The target was 7-carboxy-7-deazaguanine synthase from Leptospirillum: MKITELFRSIQGESLYSGWPCFFIRTSGCPLRCTWCDTTYSFYGGTDMTVDEILLETGKSETNLVEITGGEPFVQTDFVELSNRLRREGYEVLIETSGGFPIPEGLDRSCHVIMDIKPPGSGMSQWMNPDHFRSLTSNDEIKAVCQSREDFDWVVSTLDDWRLPAEIPVTVSPVFDLVDPKELGQWVLESRRRFRIQIQLHKILFDPKAKGV

The starting design was a 93-residue minibinder: MAKLIIADAQEKPNEILASAAVEDEDGDRFPYMLKAERVSEDSPNEYSVTLDEDSREIFSQLEGSASLKLKNGRTLTVWLDDDDPSILLIRVT

Predicted complex (target, then binder):
Amino acid sequence: MKITELFRSIQGESLYSGWPCFFIRTSGCPLRCTWCDTTYSFYGGTDMTVDEILLETGKSETNLVEITGGEPFVQTDFVELSNRLRREGYEVLIETSGGFPIPEGLDRSCHVIMDIKPPGSGMSQWMNPDHFRSLTSNDEIKAVCQSREDFDWVVSTLDDWRLPAEIPVTVSPVFDLVDPKELGQWVLESRRRFRIQIQLHKILFDPKAKGV
Amino acid sequence: MAKLIIADAQEKPNEILASAAVEDEDGDRFPYMLKAERVSEDSPNEYSVTLDEDSREIFSQLEGSASLKLKNGRTLTVWLDDDDPSILLIRVT
Repeated sequence: MKITELFRSIQGESLYSGWPCFFIRTSGCPLRCTWCDTTYSFYGGTDMTVDEILLETGKSETNLVEITGGEPFVQTDFVELSNRLRREGYEVLIETSGGFPIPEGLDRSCHVIMDIKPPGSGMSQWMNPDHFRSLTSNDEIKAVCQSREDFDWVVSTLDDWRLPAEIPVTVSPVFDLVDPKELGQWVLESRRRFRIQIQLHKILFDPKAKGV
Repeated sequence: MAKLIIADAQEKPNEILASAAVEDEDGDRFPYMLKAERVSEDSPNEYSVTLDEDSREIFSQLEGSASLKLKNGRTLTVWLDDDDPSILLIRVT
């Protein structure tokens, strides 16, 4: 499978926020077919076997591992990698969008972080309620809001889909577009069991490096 | 030579939204989001996707068809139009 990068950092966007984490970033942009035509995406990343990835993961001396990237669920070796990491005793986080189903054979003790994309992202039409209904209390839903309208959409959509209440839901502000204080007030007013979270890595590292 | 994989699909009144991947000859997979529109009112089970210029290059390497069995028991089949390489055709049976 093609790996863009392997690196150790701090987990900043999940129930595991604040812990050291070894990141496995797969290559592959979901938008590659329409607007990311450039050769930069095809020349990024290194071909690695599951054995090679496990070797590098062991060298990190980090028990929390996150598989992320464009979309890990479509990668040929993803299920094998995830399941072997679990058998080796790692805590495994998987970051995915709500546009792709959990692949058959995935060890469900892996923690899935499924991103529900609000209208402000331009991707809300692709969110499939069946994928979110496949989540359990061992998983979580993440929503990054660009506006009050996005927040209201998340509230109404989770209600309309009648998702189980035991699935944790975390809402976060888009950096510099939503004041975290306002988002906190929206959560309190809503009376919903939402967690609020800011992007911790934007605080720990230079936030302008990602904005510029 | 490339292969199309349809991961899931949502049937809507006049369109199909599909999550897909293209697998290259090395076995690497690249994700795509496809929006298919109904071909005509007279062909209620037929849809098409118009590929942009950048997508045409990758999809022009496809061979054969891809299929997905939907939850309602119907089968979604996708292939590149024989006459127009900018068009993916979708049929639900």

The binder met the site mainly through its first three strands. Binder A7, S19, P31 and M33 gathered around a largely nonpolar surface formed by target P30, V74, F100, P101 and W126. At its edges, binder D8 hydrogen-bonded to target H131, and binder D28 and K71 made salt bridges with target K2 and D130, respectively.

All structures and outcomes here came from computed models of the complex, not from measurements. Each trial mutated the baseline, meaning the best binder so far, and was compared with it.

## Trial 1: P31M + Y32L

P31M + Y32L, in strand 3, ranked worse than the starting design. The proline had nestled against target G28, C29, P30, E71 and V74. Methionine kept only P30 and E71 of these and reached target F100, while position 32 stayed marginal. The binder shifted, and its A7 and D8 left target P101, suggesting that the longer side chain disturbed the fit.

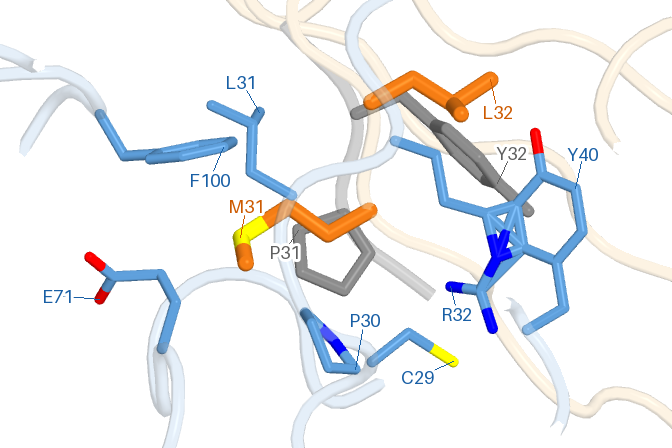
P31M + Y32L, with old side chains in gray, new ones in orange, and target residues including P30, L31, E71 and F100 in blue. These views use one predicted model apiece and draw its polar contacts as dashes; the discussion ignores those that don't recur across predictions.

## Trial 2: L17Q + S19I + M33V

L17Q + S19I + M33V scored far below the baseline. In strand 2, L17 had rested on target Q125 and W126, and S19 had hydrogen-bonded to the backbone of target G99. In strand 3, M33 had touched target F100 and W126. The mutant could not be placed reliably, so the lost hydroxyl and reduced nonpolar reach were only possible causes.

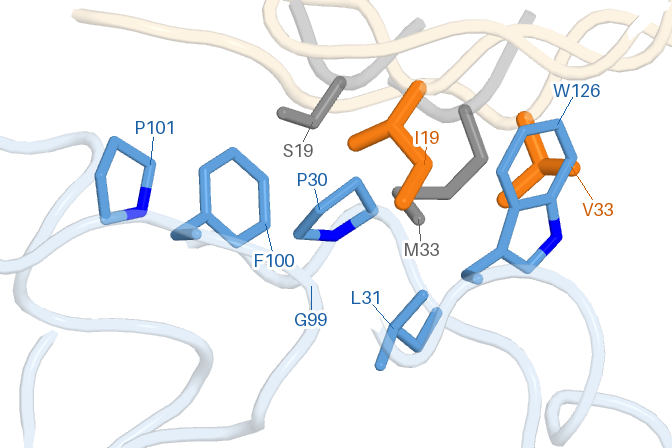
M33V and S19I near target G99, F100 and W126.

## Trial 3: D28N + P31A + S55D

D28N + P31A + S55D left the ranking about unchanged. Neutral N28 lost the salt bridge to target K2, while D55, in helix 1, formed one with target R32. Alanine at 31 traded the proline's contacts for target F100. Gains and losses may have cancelled, and the mutations were not kept.

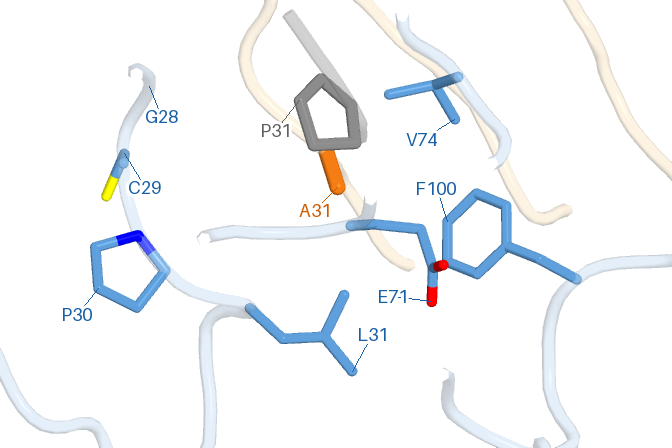
P31A amid target P30, E71, V74 and F100.

## Trial 4: A7I + Q10L + A20L

With A7I + Q10L + A20L, the modelled interface deteriorated. The larger nonpolar side chains found no new partners: in strand 1, I7 still met target F100 and P101 and L10 still met target N128, while L20 in strand 2 only grazed target F100. Binder D8 slipped off target P101. Leucine may have been a poor neighbour for the target's polar asparagine.

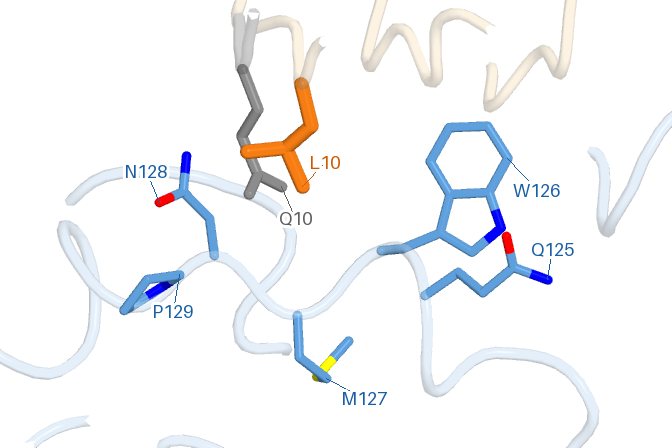
Q10L beside target W126, N128 and P129.

## Trial 5: Q10M + P31M

The Q10M + P31M design was predicted to bind more weakly. M10 added target W126 to its contact with target N128, and binder M33 reached target L31. At position 31, however, methionine gave up target C29 and E71. As in trial 1, a flexible chain seemed a poor substitute for the compact ring, though its effect was not isolated.

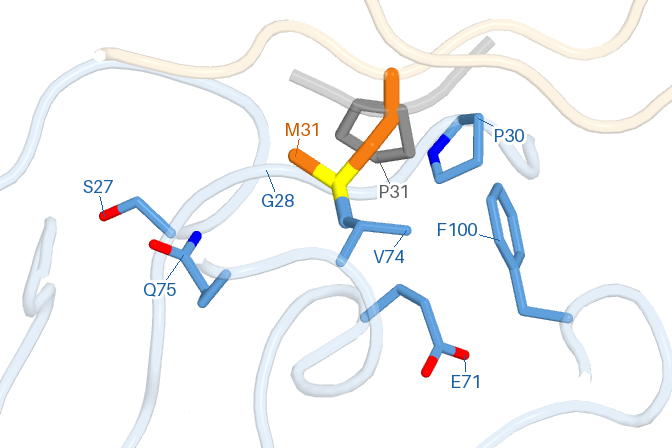
P31M with target G28, P30, E71 and V74.

## Trial 6: E23G + F30Y

E23G + F30Y ranked worse. Tyrosine in strand 3 reached target Y43, where phenylalanine had held no lasting contact, and position 23 lost a faint touch on target T76. These contacts did not explain the decline, although glycine, which generally favors strands poorly, may have loosened strand 2.

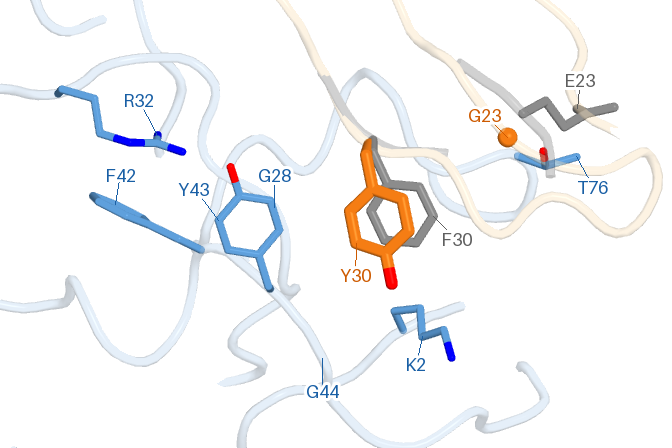
F30Y + E23G with target F42, Y43 and T76.

## Trial 7: A7Y + F30M

A7Y + F30M scored above the starting design and became the baseline. Tyrosine kept alanine's contacts with target F100 and P101 and extended to target V74, while M30 settled against target Y43. The aromatic ring plausibly covered more of the nonpolar patch than a methyl group could, but either mutation might have supplied the gain.

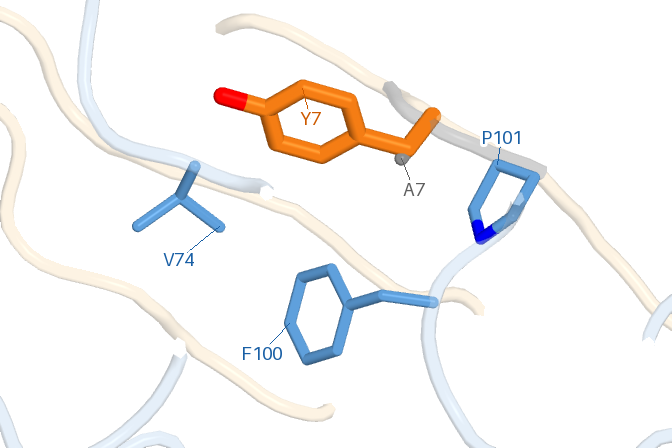
A7Y beside target V74, F100 and P101.

## Trial 8: M30V + M33W

M30V + M33W scored about level with the new baseline and was not carried forward. Tryptophan retained target P30, G99, F100 and W126 and added target L31, M123 and M127. The shorter valine lost target Y43. Either these changes offset each other or neither mattered much.

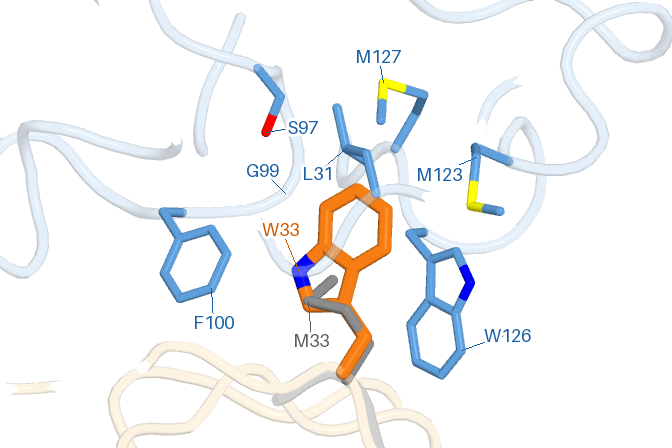
M33W among target L31, F100, M123, W126 and M127.

## Trial 9: Y7A + P31L + M33Q

The modelled interface deteriorated sharply with Y7A + P31L + M33Q. Alanine at 7 held only target F100, and glutamine at 33 only target W126. Leucine at 31 left target G28, P30, V74 and F100 for target C29, L31 and E71. Binder K35 also lost target W126. Thinner coverage of the nonpolar surface was the likely cost.

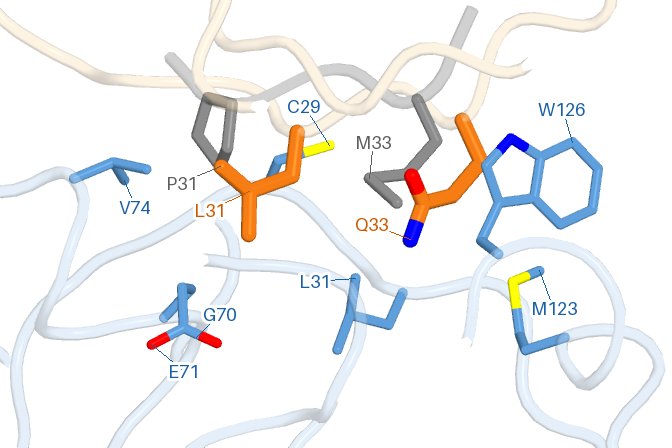
P31L and M33Q with target C29, L31, E71 and W126.

## Trial 10: L34Q + V49T

L34Q + V49T scored below the baseline. Position 34, in strand 3, only brushed target W126 before and after, and position 49, in strand 4, stayed off the interface. Yet binder K35 lost its hold on target W126. The polar replacements may have weakened the binder's own packing beneath that strand.

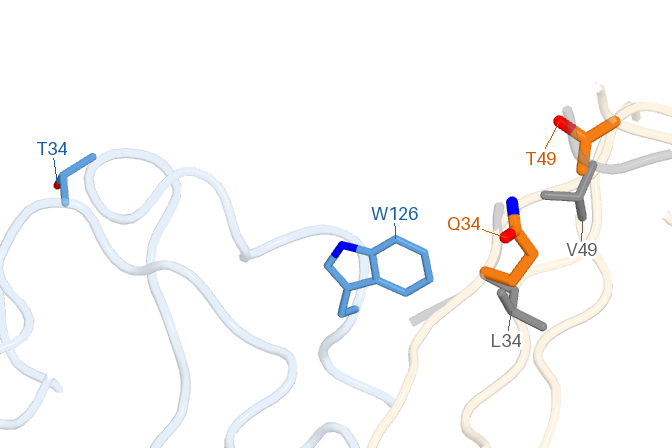
L34Q + V49T with target T34 and W126.

## Trial 11: Q10Y + A20Y

Weaker binding was predicted for Q10Y + A20Y. Y10 kept target N128 and added target P129, while Y20 remained at the fringe of target F100. Elsewhere, binder D8 lost a hydrogen bond to target N128, binder L17 left target Q125, and binder K71 lost its salt bridge. Accommodating the rings apparently cost more than it gained.

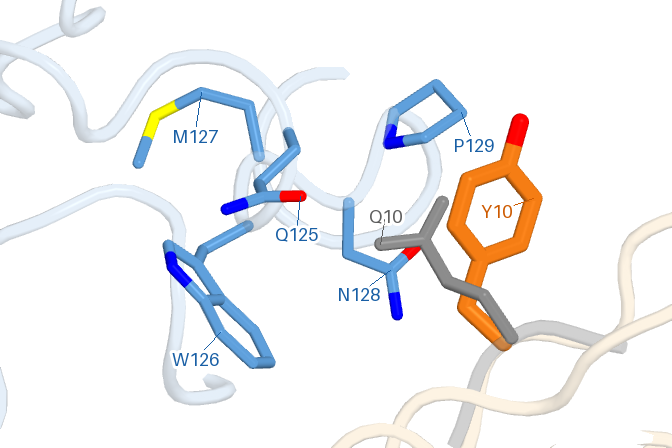
Q10Y near target Q125, N128 and P129.

## Trial 12: L17P + A18I + M33F

With L17P + A18I + M33F, the modelled interface improved, and this design became the baseline. Phenylalanine kept methionine's partners and added target L31 and M123, nonpolar neighbours suited to a ring. P17 preserved leucine's contacts with target Q125 and W126, and position 18, formerly marginal, hydrogen-bonded through its backbone to target W126.

Binder Q10 also gained hydrogen bonds to the backbone of target Q125 and W126. The closer fit there seemingly outweighed lost contacts with target T76, P101 and H131, though no single mutation could be credited.

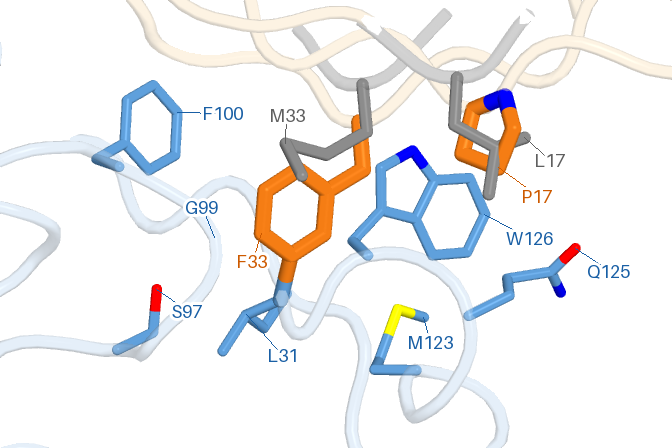
M33F and L17P with target L31, F100, M123, Q125 and W126.

## Trial 13: P31L + L34F + K35S

P31L + L34F + K35S, all in strand 3, ranked far worse. Leucine at 31 gained target F100 but lost target G28 and E71. F34 kept a backbone hydrogen bond to target W126. Lysine's long chain had lain along target Q125 and W126, which serine scarcely reached. Losses at both 31 and 35 probably contributed.

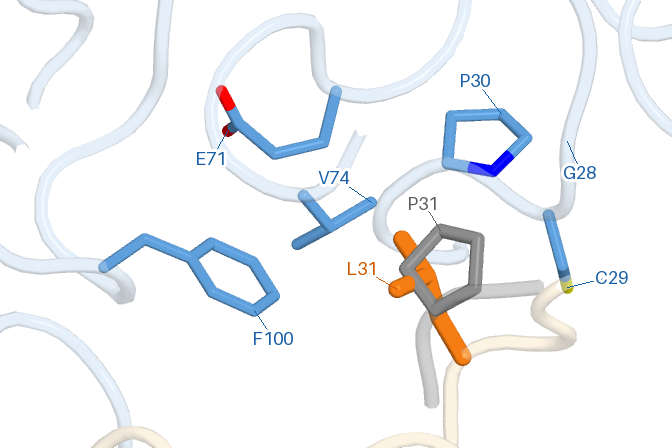
P31L amid target G28, C29, P30, E71 and F100.

## Trial 14: Y7T + D8G

Y7T + D8G was predicted to bind much more weakly. Tyrosine had covered target V74 and F100 and hydrogen-bonded to the V74 backbone, whereas threonine touched only target P101. Glycine erased the aspartate's hydrogen bond to target N128 and its contact with target H131. Binder Q10 lost its hydrogen bonds too, suggesting that strand 1 worked as a unit.

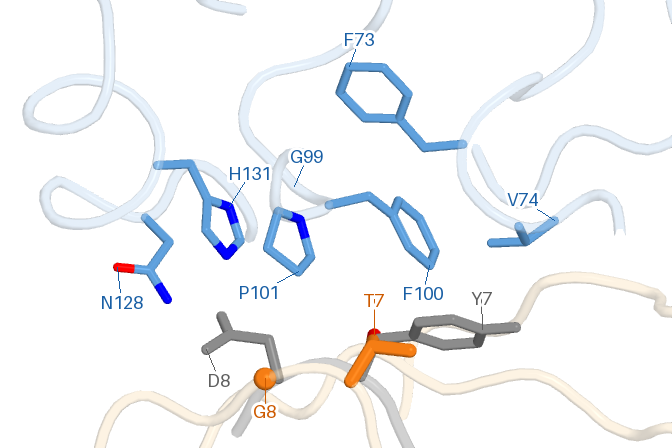
Y7T + D8G with target V74, F100, P101, N128 and H131.

## Trial 15: E46S + N72S

E46S + N72S made no appreciable difference, and the baseline stood. Neither position 46 in strand 4 nor position 72 in a loop engaged the target consistently before or after, which probably explained the tolerance.

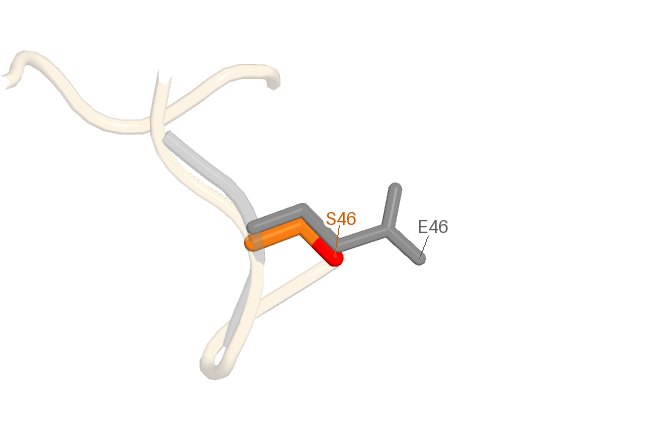
E46S, with no target residue close enough to be drawn.

## Trial 16: P17Q + P31K

P17Q + P31K scored far below the baseline. Q17 kept its neighbours and hydrogen-bonded to target Q125. K31 bonded to the backbone of target G70 and touched target F100, but abandoned target G28, C29, P30 and V74. Binder F33 and K35 also lost contacts. The new hydrogen bonds apparently could not repay placing a long, charged chain in a mostly nonpolar spot.

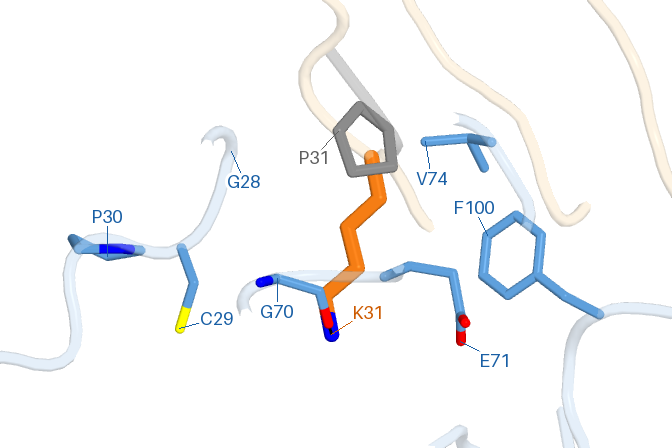
P31K with target P30, G70, E71, V74 and F100.

## Trial 17: D8S + S19W + R29L

The modelled interface deteriorated greatly with D8S + S19W + R29L. S8 hydrogen-bonded to target N128 and H131. W19 spread from target F100 to H131, swapping serine's bond to the target G99 backbone for one to that of target W126. In strand 3, leucine stayed against target V74, Q75 and T76 but lost arginine's hydrogen bonds to them. Binder Q10 lost its contacts as well, perhaps displaced by the bulky W19.

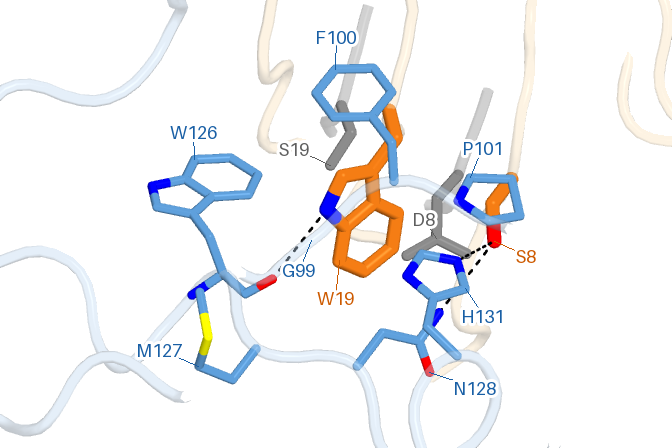
S19W and D8S with target G99, F100, W126, N128 and H131.

## The resulting design

The best design came from trial 12. It carried A7Y + L17P + A18I + F30M + M33F and ranked far better than the start.

Its sequence was: MAKLIIYDAQEKPNEIPISAAVEDEDGDRMPYFLKAERVSEDSPNEYSVTLDEDSREIFSQLEGSASLKLKNGRTLTVWLDDDDPSILLIRVT

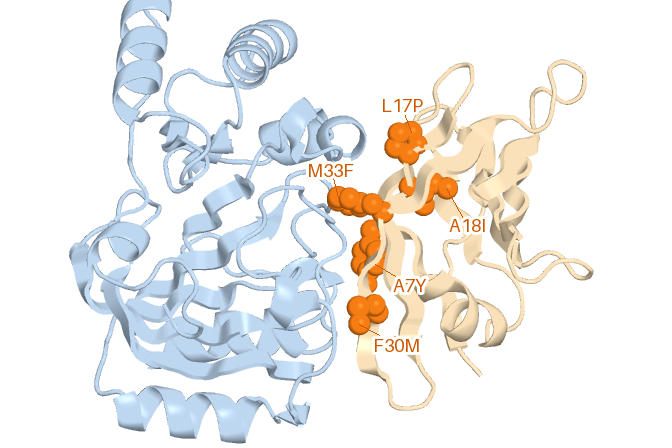
The whole final complex, with the target in pale blue, the binder in pale orange, and side chains that differ from the start as orange spheres.

Because every trial combined mutations, the preferences at single positions remained inferences. The predictions favored aromatic side chains over the target's nonpolar surface: tyrosine at binder position 7 against target V74 and F100, and phenylalanine at 33 among target L31, F100, M123 and W126. Binder M30, P17 and I18 accompanied these gains, the first meeting target Y43 and the others target W126.

They also favored compact residues at binder positions 31 and 19, with proline against target G28 to P30 and serine bonding to target G99. Around this centre, they favored hydrogen-bonding side chains at binder D8, Q10 and R29 and the long chain of K35, with binder D28 and K71 supplying salt bridges.

The changes to avoid, by these predictions, were longer side chains at binder position 31, bulk at 19 or 20, hydrophobic replacements at 10 or 29, small or polar residues at 33, and shrinking Y7. Glycine in the contacting strands and polar replacements of binder L34 and V49 also appeared only in designs that ranked worse.